# Reading a Helical Minibinder Against 7,8-Dihydroneopterin Aldolase

The target is 7,8-dihydroneopterin aldolase, and the binder is a 63-residue minibinder.

Target sequence: MTQGRLVLQGLVFHAYHGHCPEEAVLGGRFVVDVEMRLSLAEIQDDLSRTVDYAQVYERVRQEVTGQRRRLIETLADQIAERLWQSYPQLEALTVRVHKPHAPLPGLFEDVYVEVDRRRAVSRAEAS

Starting binder sequence: SKEEIIKIQEEVFEKYMKIIREKIKEMYKDPENLKKDSPAYKDVHRLYQELNSINKFLYRLAQ

The two are predicted to dock like this:
């Protein structure tokens, strides 16, 4: 399997996601990671043969700065869905949405959700 | 000492969030208060930034 990994890690945004009313007013820091698994075989230094990470960034930015979501689970799922539909060549996708300043009454380093997508492996190709 | 830091954070969080929630409730009485350049918005945003800074400091102190 010649699968490679293209990663956008630590994409920082200010946005207003959250179920608490004060979050709609105050906003907060959101951090997004995107990990894409795809074949890097025969890329031949050609952008059309791989995923354009600048496009990925812009699609993520549009989702994060667009419709406010009450749950980061929903935001992460929407980001993942948009990327999954946009890049059928992806064999797997992981999206993490971090909320490091979540309004919680405790000490913590981070709060995040992680969603995954995978293509089904066909048994017909095993012959 | 980590136990004391955690207790301090919980008390600070409760005090700040109580004030912030009360101010936001008052802000909703006049739509002008919800504008980001309003004195009311800036005041509550400043308090939230202060809380975030204190939380960061206490987290590092507890390392």
């Amino acid at each position: 399997m010649t699968q490679g990994r293209l990663v956008l890690q630590g994409l920082v945004f200010h946005a207003y996601h959250g179920h608490c009313p004060e979050e709609a007013v105050l906003g907060g820091r959101f951090v997004v990671d995107v990990e894409m698994r795809l074949s890097l075989a025969e890329i031949q230094d050609d952008l059309s043969r791989t995923v354009d990470y600048a496009q990925v960034y812009e699609r993520v930015r549009q989702e994060v700065t667009g419709q406010r979501r009450r749950l980061i689970e929903t935001l992460a799922d929407q980001i993942a869905e948009r990327l999954w539909q946009s890049y059928p060549q992806l064999e797997a996708l992981t999206v993490r949405v971090h909320k490091p300043h979540a309004p919680l009454p405790g000490l913590f380093e981070d709060v995040y959700v992680e969603v995954d997508r995978r293509r089904a492996v066909s048994r017909a190709e095993a012959s | 000492s980590k136990e004391e830091i955690i207790k301090i954070q919980e008390e600070v969080f409760e005090k700040y969030m109580k004030i912030i929630r009360e101010k936001i409730k008052e802000m909703y009485k006049d739509p002008e208060n919800l504008k980001k350049d309003s004195p009311a918005y800036k005041d509550v945003h400043r308090l939230y930034q202060e809380l975030n800074s204190i939380n960061k400091f206490l987290y590092r102190l507890a390392q």

Every structure and every binding outcome described here is computed; nothing has been measured.

## Along helix 1

Step 1. Can helix 1 take a larger, partly polar side chain at position 24 while the far end of helix 2 gains bulk? The mutations are Ile24→Tyr and Ala62→Ile, both in the binder.

Result: the pair is predicted to be harmful, so the starting design remains the current lead. Its modelled complex is too uncertain to assign contacts to either residue, and the variant's is no clearer. The contacts therefore can't explain the drop or divide the blame.

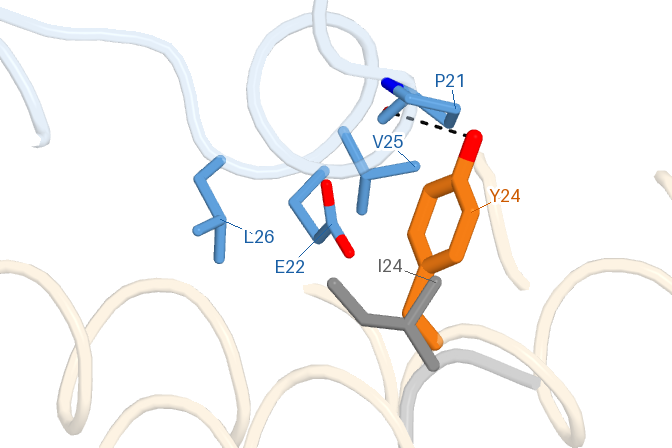
Binder mutation Ile24→Tyr near target residues Pro21, Glu22, Val25 and Leu26, with the old side chain in gray, the new one in orange and the target in blue. Dashes in these pictures mark polar contacts in a single prediction; only those that persist from model to model count as bonds in the text.

Step 2. What if two aromatic residues go at once, one from each helix? Phe13→Asp puts a negative charge in helix 1, and Tyr48→Ile puts a purely aliphatic side chain in helix 2.

Result: predicted affinity decreases, and the starting design still leads. With no dependable contacts before or after, the cause stays open. One possible reason is that a charged Asp is a poor substitute for a greasy ring, but Tyr48 changes too.

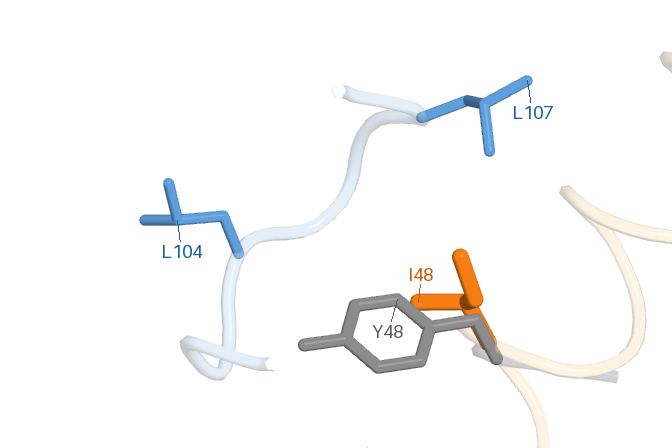
Binder mutation Tyr48→Ile near target residues Leu104 and Leu107, with the old binder laid onto the new pose.

Step 3. Does position 13 need a ring, or only a hydrophobic side chain? Phe13→Ile keeps the greasy character without the aromaticity. Alongside it, Ile6→Pro places a proline near the start of helix 1.

Result: this combination is predicted to diminish binding, and it is set aside. Proline tends to disrupt helices, which may contribute, so the step is not a clean test of Ile13. The uncertain models offer no contacts to settle it.

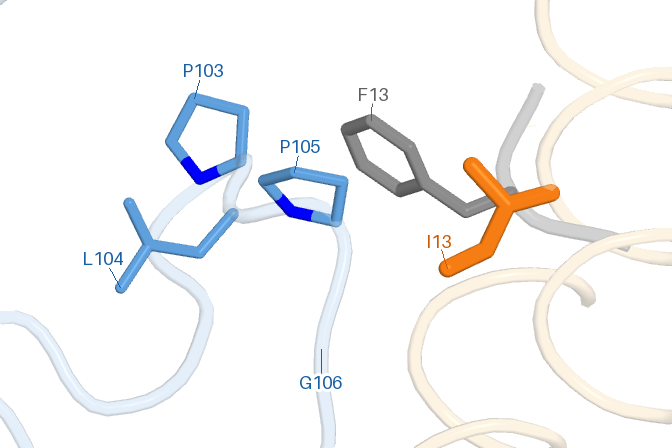
Binder mutation Phe13→Ile near target residues Pro103, Leu104, Pro105 and Gly106.

Step 4. How much do two of the binder's positive charges matter? Arg21→Asn, in helix 1, and Lys36→Ser, in the loop between the helices, replace both with small polar side chains.

Result: the pair is predicted to be harmless, leaving binding about where it was. It brings no gain, so the current lead is unchanged. Neither charge appears essential in this background, though without reliable contacts that is a tentative reading.

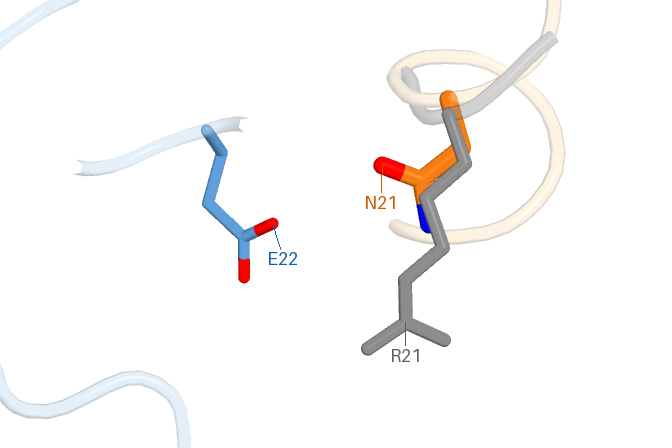
Binder mutation Arg21→Asn near target residue Glu22.

Step 5. Could a large aromatic residue at position 9 make up for losing the one at position 13? Both sit in helix 1, where Gln9→Trp adds a ring system and Phe13→Asn swaps another for a polar amide.

Result: predicted affinity decreases, and the lead stands. Polar Asn may be a weak replacement for Phe, but the models show no trustworthy contacts, and Trp9 can't be judged separately here.

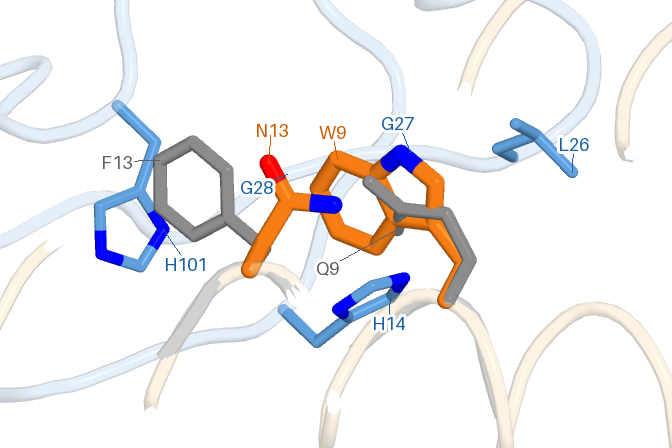
Binder mutations Gln9→Trp and Phe13→Asn near target residues His14, Leu26, Gly27, Gly28 and His101, with the old binder laid onto the new pose.

## Position 13 and its partners

Step 6. Would a longer polar side chain suit position 13? Phe13→Gln tests that in helix 1, while Tyr48→Leu removes the ring and hydroxyl from helix 2.

Result: the double change is predicted to be harmful and is not kept. Both mutations give up an aromatic ring, which may be the common problem. The contacts remain too uncertain to show which loss matters more.

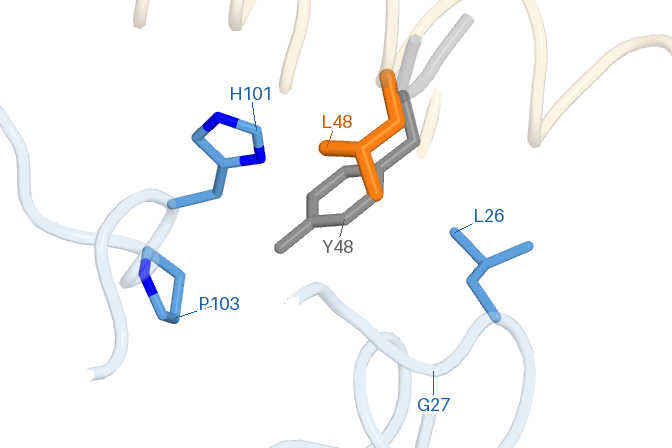
Binder mutation Tyr48→Leu near target residues Leu26, Gly27, His101 and Pro103.

Step 7. Is Leu a better aliphatic choice at position 13? Phe13→Leu is paired with Tyr59→Pro, near the end of helix 2.

Result: binding is predicted to diminish, so the starting design holds its place. Tyr59→Pro removes an aromatic side chain and adds a residue that helices tolerate poorly, a plausible source of trouble. Leu13 may share the blame, and no clear contacts separate the two.

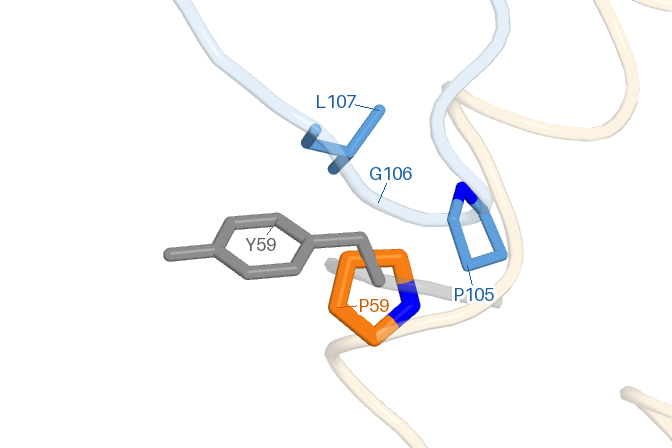
Binder mutation Tyr59→Pro near target residues Pro105, Gly106 and Leu107, with the old binder laid onto the new pose.

Step 8. What about a long, flexible, hydrophobic side chain? Phe13→Met supplies one in helix 1, and Lys36→Leu turns a charged loop residue greasy.

Result: predicted affinity barely moves. The pair looks harmless, but without an improvement it is not carried forward. Met may replace some of the ring's greasy bulk, although a compensating effect from Leu36 can't be excluded.

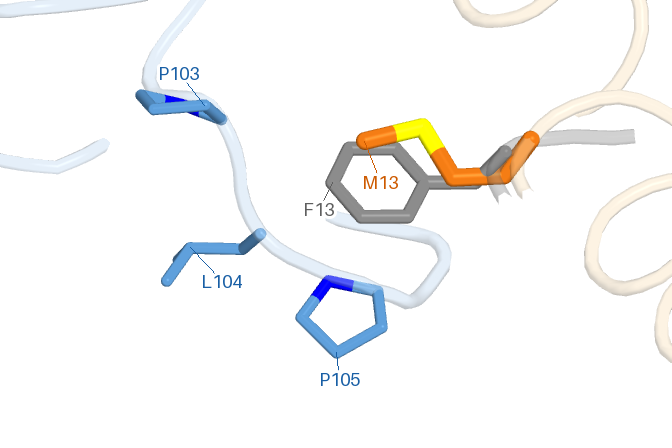
Binder mutation Phe13→Met near target residues Pro103, Leu104 and Pro105.

Step 9. Can position 13 shrink further? Phe13→Val leaves a short, branched side chain, and Arg21→Gln, two turns along helix 1, trades a positive charge for a neutral amide.

Result: the mutations are predicted to be harmful together, and the lead does not change. Val is much smaller than Phe and may fill less space. That is only an inference, since neither model gives contacts to check.

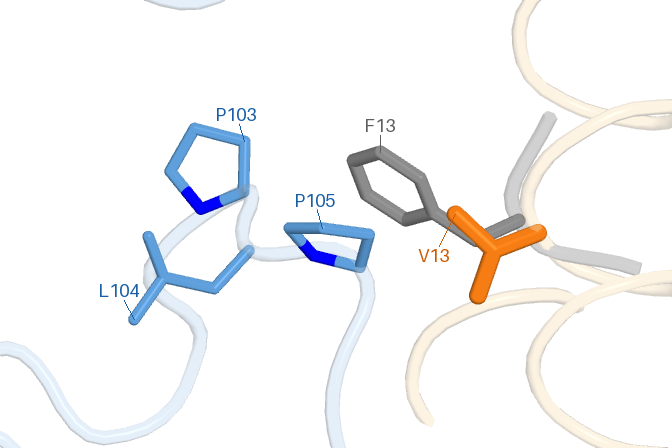
Binder mutation Phe13→Val near target residues Pro103, Leu104 and Pro105.

Step 10. Does Val13 fare differently beside a new neighbor? Here Phe13→Val returns with Gln9→His, which puts a smaller aromatic ring one turn earlier in helix 1.

Result: predicted binding falls again, and the starting design is retained. The loss of bulk at position 13 is again a possible reason. His9 never appears without Val13, so its own effect is unknown, and the contacts are still unresolved.

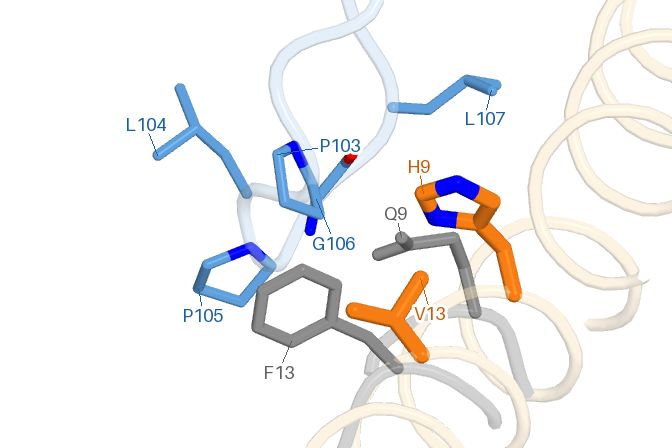
Binder mutations Gln9→His and Phe13→Val near target residues Pro103, Leu104, Pro105, Gly106 and Leu107.

## Position 9 and the start of helix 1

Step 11. What does Trp9 do when Phe13 is left in place? Gln9→Trp comes with Asn52→Gln, which lengthens a polar side chain in helix 2.

Result: the pair is predicted to boost binding by a large margin and becomes the current lead. The modelled complex is now well defined. The Trp9 side chain hydrogen-bonds to the backbone of target residues Leu104, Pro105 and Gly106 and lies against Pro105, Gly106 and Leu107. Gln52 rests on His101. Trp's large, mostly nonpolar ring system probably suits this loop, but Gln52 may contribute too.

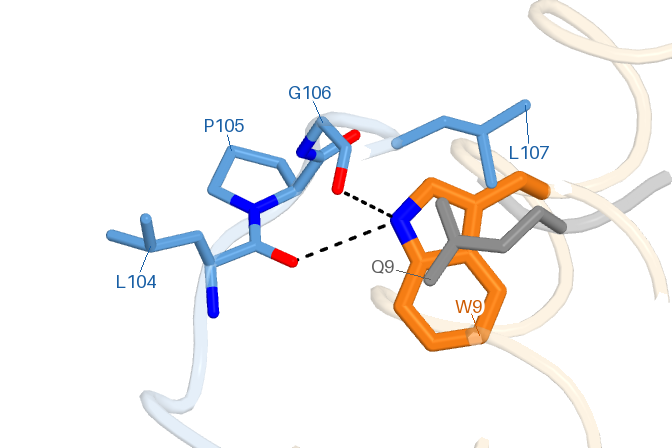
Binder mutation Gln9→Trp near target residues Leu104, Pro105, Gly106 and Leu107.

Step 12. Can small reshapings of aliphatic side chains help? Ile5→Leu and Ile20→Val both fall in helix 1, the first near target Leu107 and the second near target Glu22.

Result: predicted affinity increases, and this version takes over as the lead. Both residues make only slight contact before and after, so they don't explain the gain directly. Elsewhere, binder Ile6 now presses on Leu107, while Trp9 loses its hydrogen bond to the backbone of Pro105. The improvement may come from a subtle shift in packing.

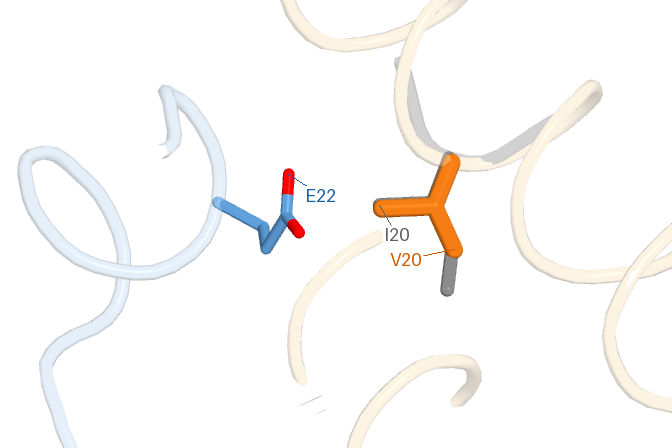
Binder mutation Ile20→Val near target residue Glu22.

## Helix 2 and the loop before it

Step 13. Does Tyr41 need its ring and hydroxyl? Tyr41→Leu, early in helix 2, removes both. Glu10→Asp shortens an acidic side chain in helix 1 but keeps its charge.

Result: the combination is predicted to be strongly harmful, and the step 12 design stays in front. Tyr41 had hydrogen-bonded to the backbone of target Val25 and packed against Val25 and Leu26; Leu41 only grazes them. Lys36 also loses its hydrogen bond to target Tyr16. Position 10 touches Pro105 slightly in both versions, so the lost Tyr contacts are the likelier cause.

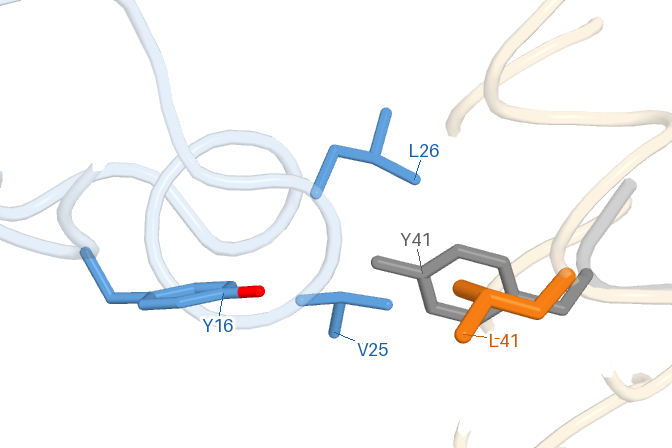
Binder mutation Tyr41→Leu near target residues Tyr16, Val25 and Leu26.

Step 14. How much rests on Lys56? In helix 2, Lys56→Ala cuts the long charged side chain down to a methyl group. In helix 1, Leu5→Gln makes a greasy residue polar.

Result: binding is predicted to diminish sharply, and the pair is rejected. Lys56 had hydrogen-bonded to the backbone of target Pro100, Phe108 and Glu109 and leaned on His101. Ala56 keeps no lasting contact, being too short and nonpolar to replace those bonds. Position 5 touches Leu107 lightly either way, though Gln5 may still add to the loss.

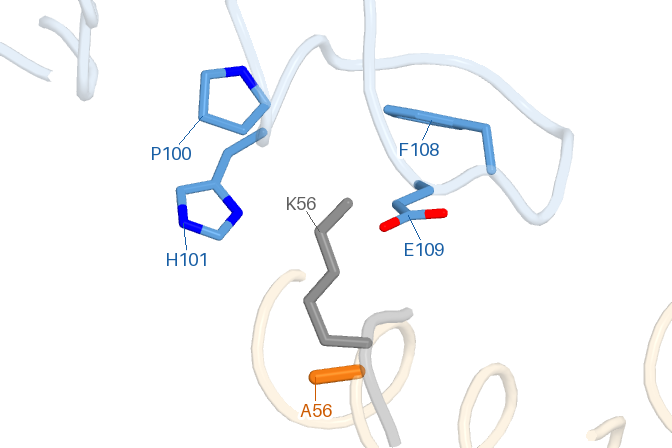
Binder mutation Lys56→Ala near target residues Pro100, His101, Phe108 and Glu109.

Step 15. Is there room to adjust the side chains around target Val25 and Leu26? Leu34→Met changes the loop, and Val44→Ala trims helix 2.

Result: the two together are predicted to be helpful, and they enter the current lead. Leu34 had no lasting contact, whereas Met34 packs against Val25. Ala44 still touches Leu26, and binder Ile24 now does as well. The smaller Ala may make room for that closer fit, but the two mutations' shares can't be separated.

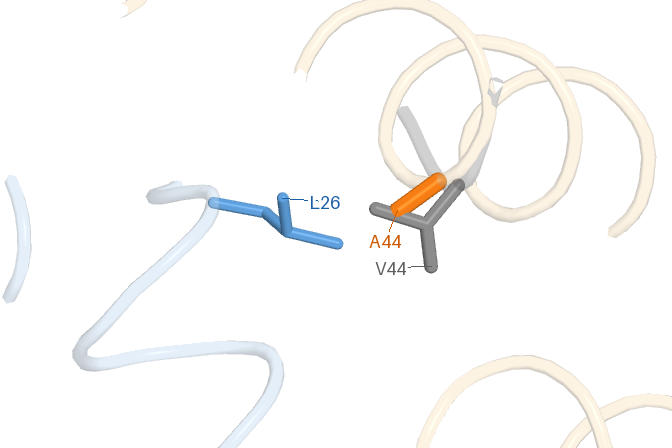
Binder mutation Val44→Ala near target residue Leu26.

Step 16. Would more aromatic surface help near the end of helix 2? Asn55→Tyr and Leu58→Phe both enlarge side chains facing the target's 106–108 stretch.

Result: predicted affinity drops heavily, so the step 15 design keeps the lead. Asn55 gives up its hydrogen bond to the backbone of Gly106; Tyr55 instead bonds to the backbone of Phe108 and packs on Leu107. Phe58 contacts Leu107 less than Leu58 did. Gln52 loses His101, and Trp9 trades its bond at Leu104 for one at Pro105 while losing its packing there. The added bulk may disturb the neighboring fit.

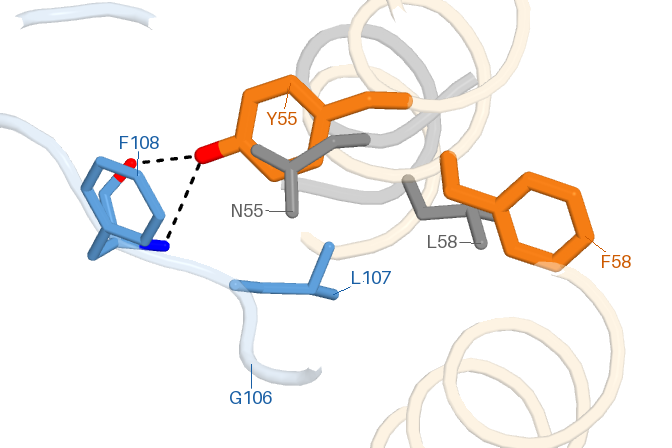
Binder mutations Asn55→Tyr and Leu58→Phe near target residues Gly106, Leu107 and Phe108.

Step 17. What does Phe58 do when Asn55 is kept? Leu58→Phe returns, this time with Met34→Glu, which brings a negative charge to the loop.

Result: the pair is predicted to be severely harmful and is discarded. Glu34 loses Met34's packing on Val25, as might be expected when a charge replaces a greasy side chain. Phe58 still packs on Leu107, yet Trp9 again exchanges its Leu104 backbone bond for one to Pro105. Either mutation could be responsible.

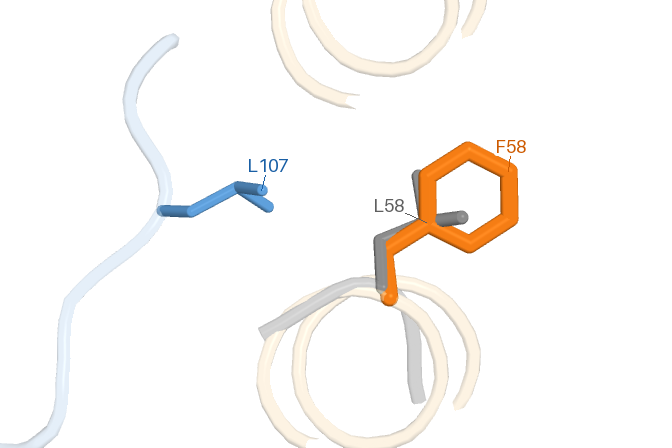
Binder mutation Leu58→Phe near target residue Leu107.

Step 18. Can helix 2 carry a large ring at position 44 and a rigid residue at position 52? The mutations are Ala44→Tyr and Gln52→Pro.

Result: a large loss of binding is predicted, and neither mutation is adopted. Tyr44 only brushes Leu26, and Ile24 loses its hold on that residue. Pro52 still packs on His101, but Lys56 no longer does. Tyr's bulk and proline's poor fit within a helix are both plausible causes.

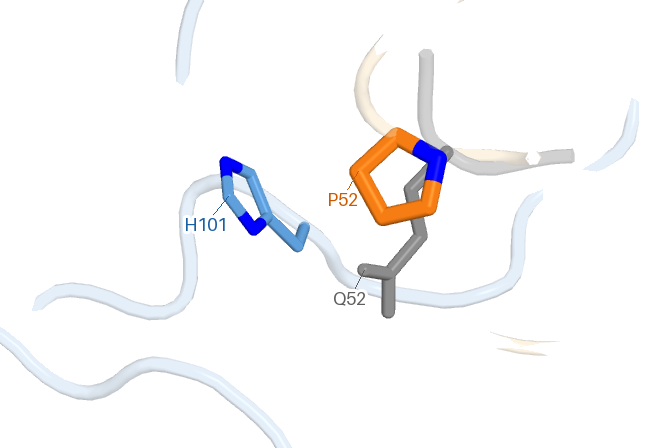
Binder mutation Gln52→Pro near target residue His101.

The best design overall is the one from step 15, predicted to bind far better than the start. It carries Ile5→Leu, Gln9→Trp, Ile20→Val, Leu34→Met, Val44→Ala and Asn52→Gln.

Final binder sequence: SKEELIKIWEEVFEKYMKIVREKIKEMYKDPENMKKDSPAYKDAHRLYQELQSINKFLYRLAQ

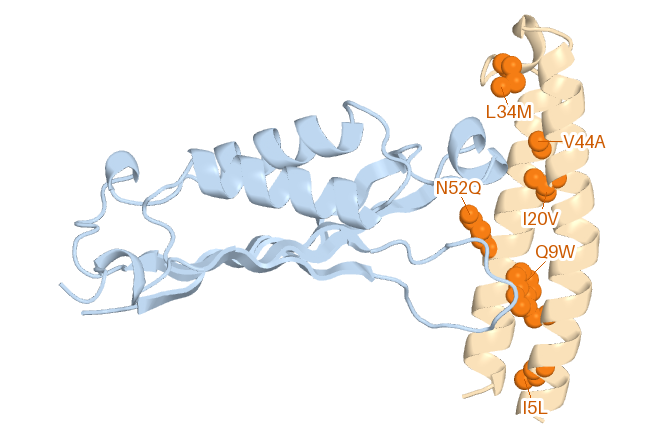
The whole final complex, with the target in pale blue, the binder in pale orange and the side chains that differ from the start as orange spheres.

## What this target wants from a binder

The predictions favor a large aromatic residue at position 9, against target residues 104–107, with Phe kept at position 13, where it packs on Pro103, Leu104 and Pro105. Polar, acidic and smaller aliphatic replacements at 13 all appear in losing pairs; Met appears in a neutral one. Trp9 fails beside Asn13 and succeeds beside Phe13 and Gln52, so its value may depend on its surroundings.

Around target Val25 and Leu26, they favor Tyr at 41, a hydrophobic residue such as Met at 34, and small Ala at 44, with Ile24 and Tyr48 completing the greasy contact. Charge at 34 and bulk at 44 are best avoided, though each was tested only alongside another change.

Near the end of helix 2, they favor Lys at 56 to reach the target's backbone, Asn at 55, and Leu at 58 and Tyr at 59 for packing. Gln52 suits His101, while proline within either helix looks risky. Arg21 forms a salt bridge with target Glu22, yet its replacement by Asn alongside Lys36→Ser looked harmless early on, so that charge seems less critical.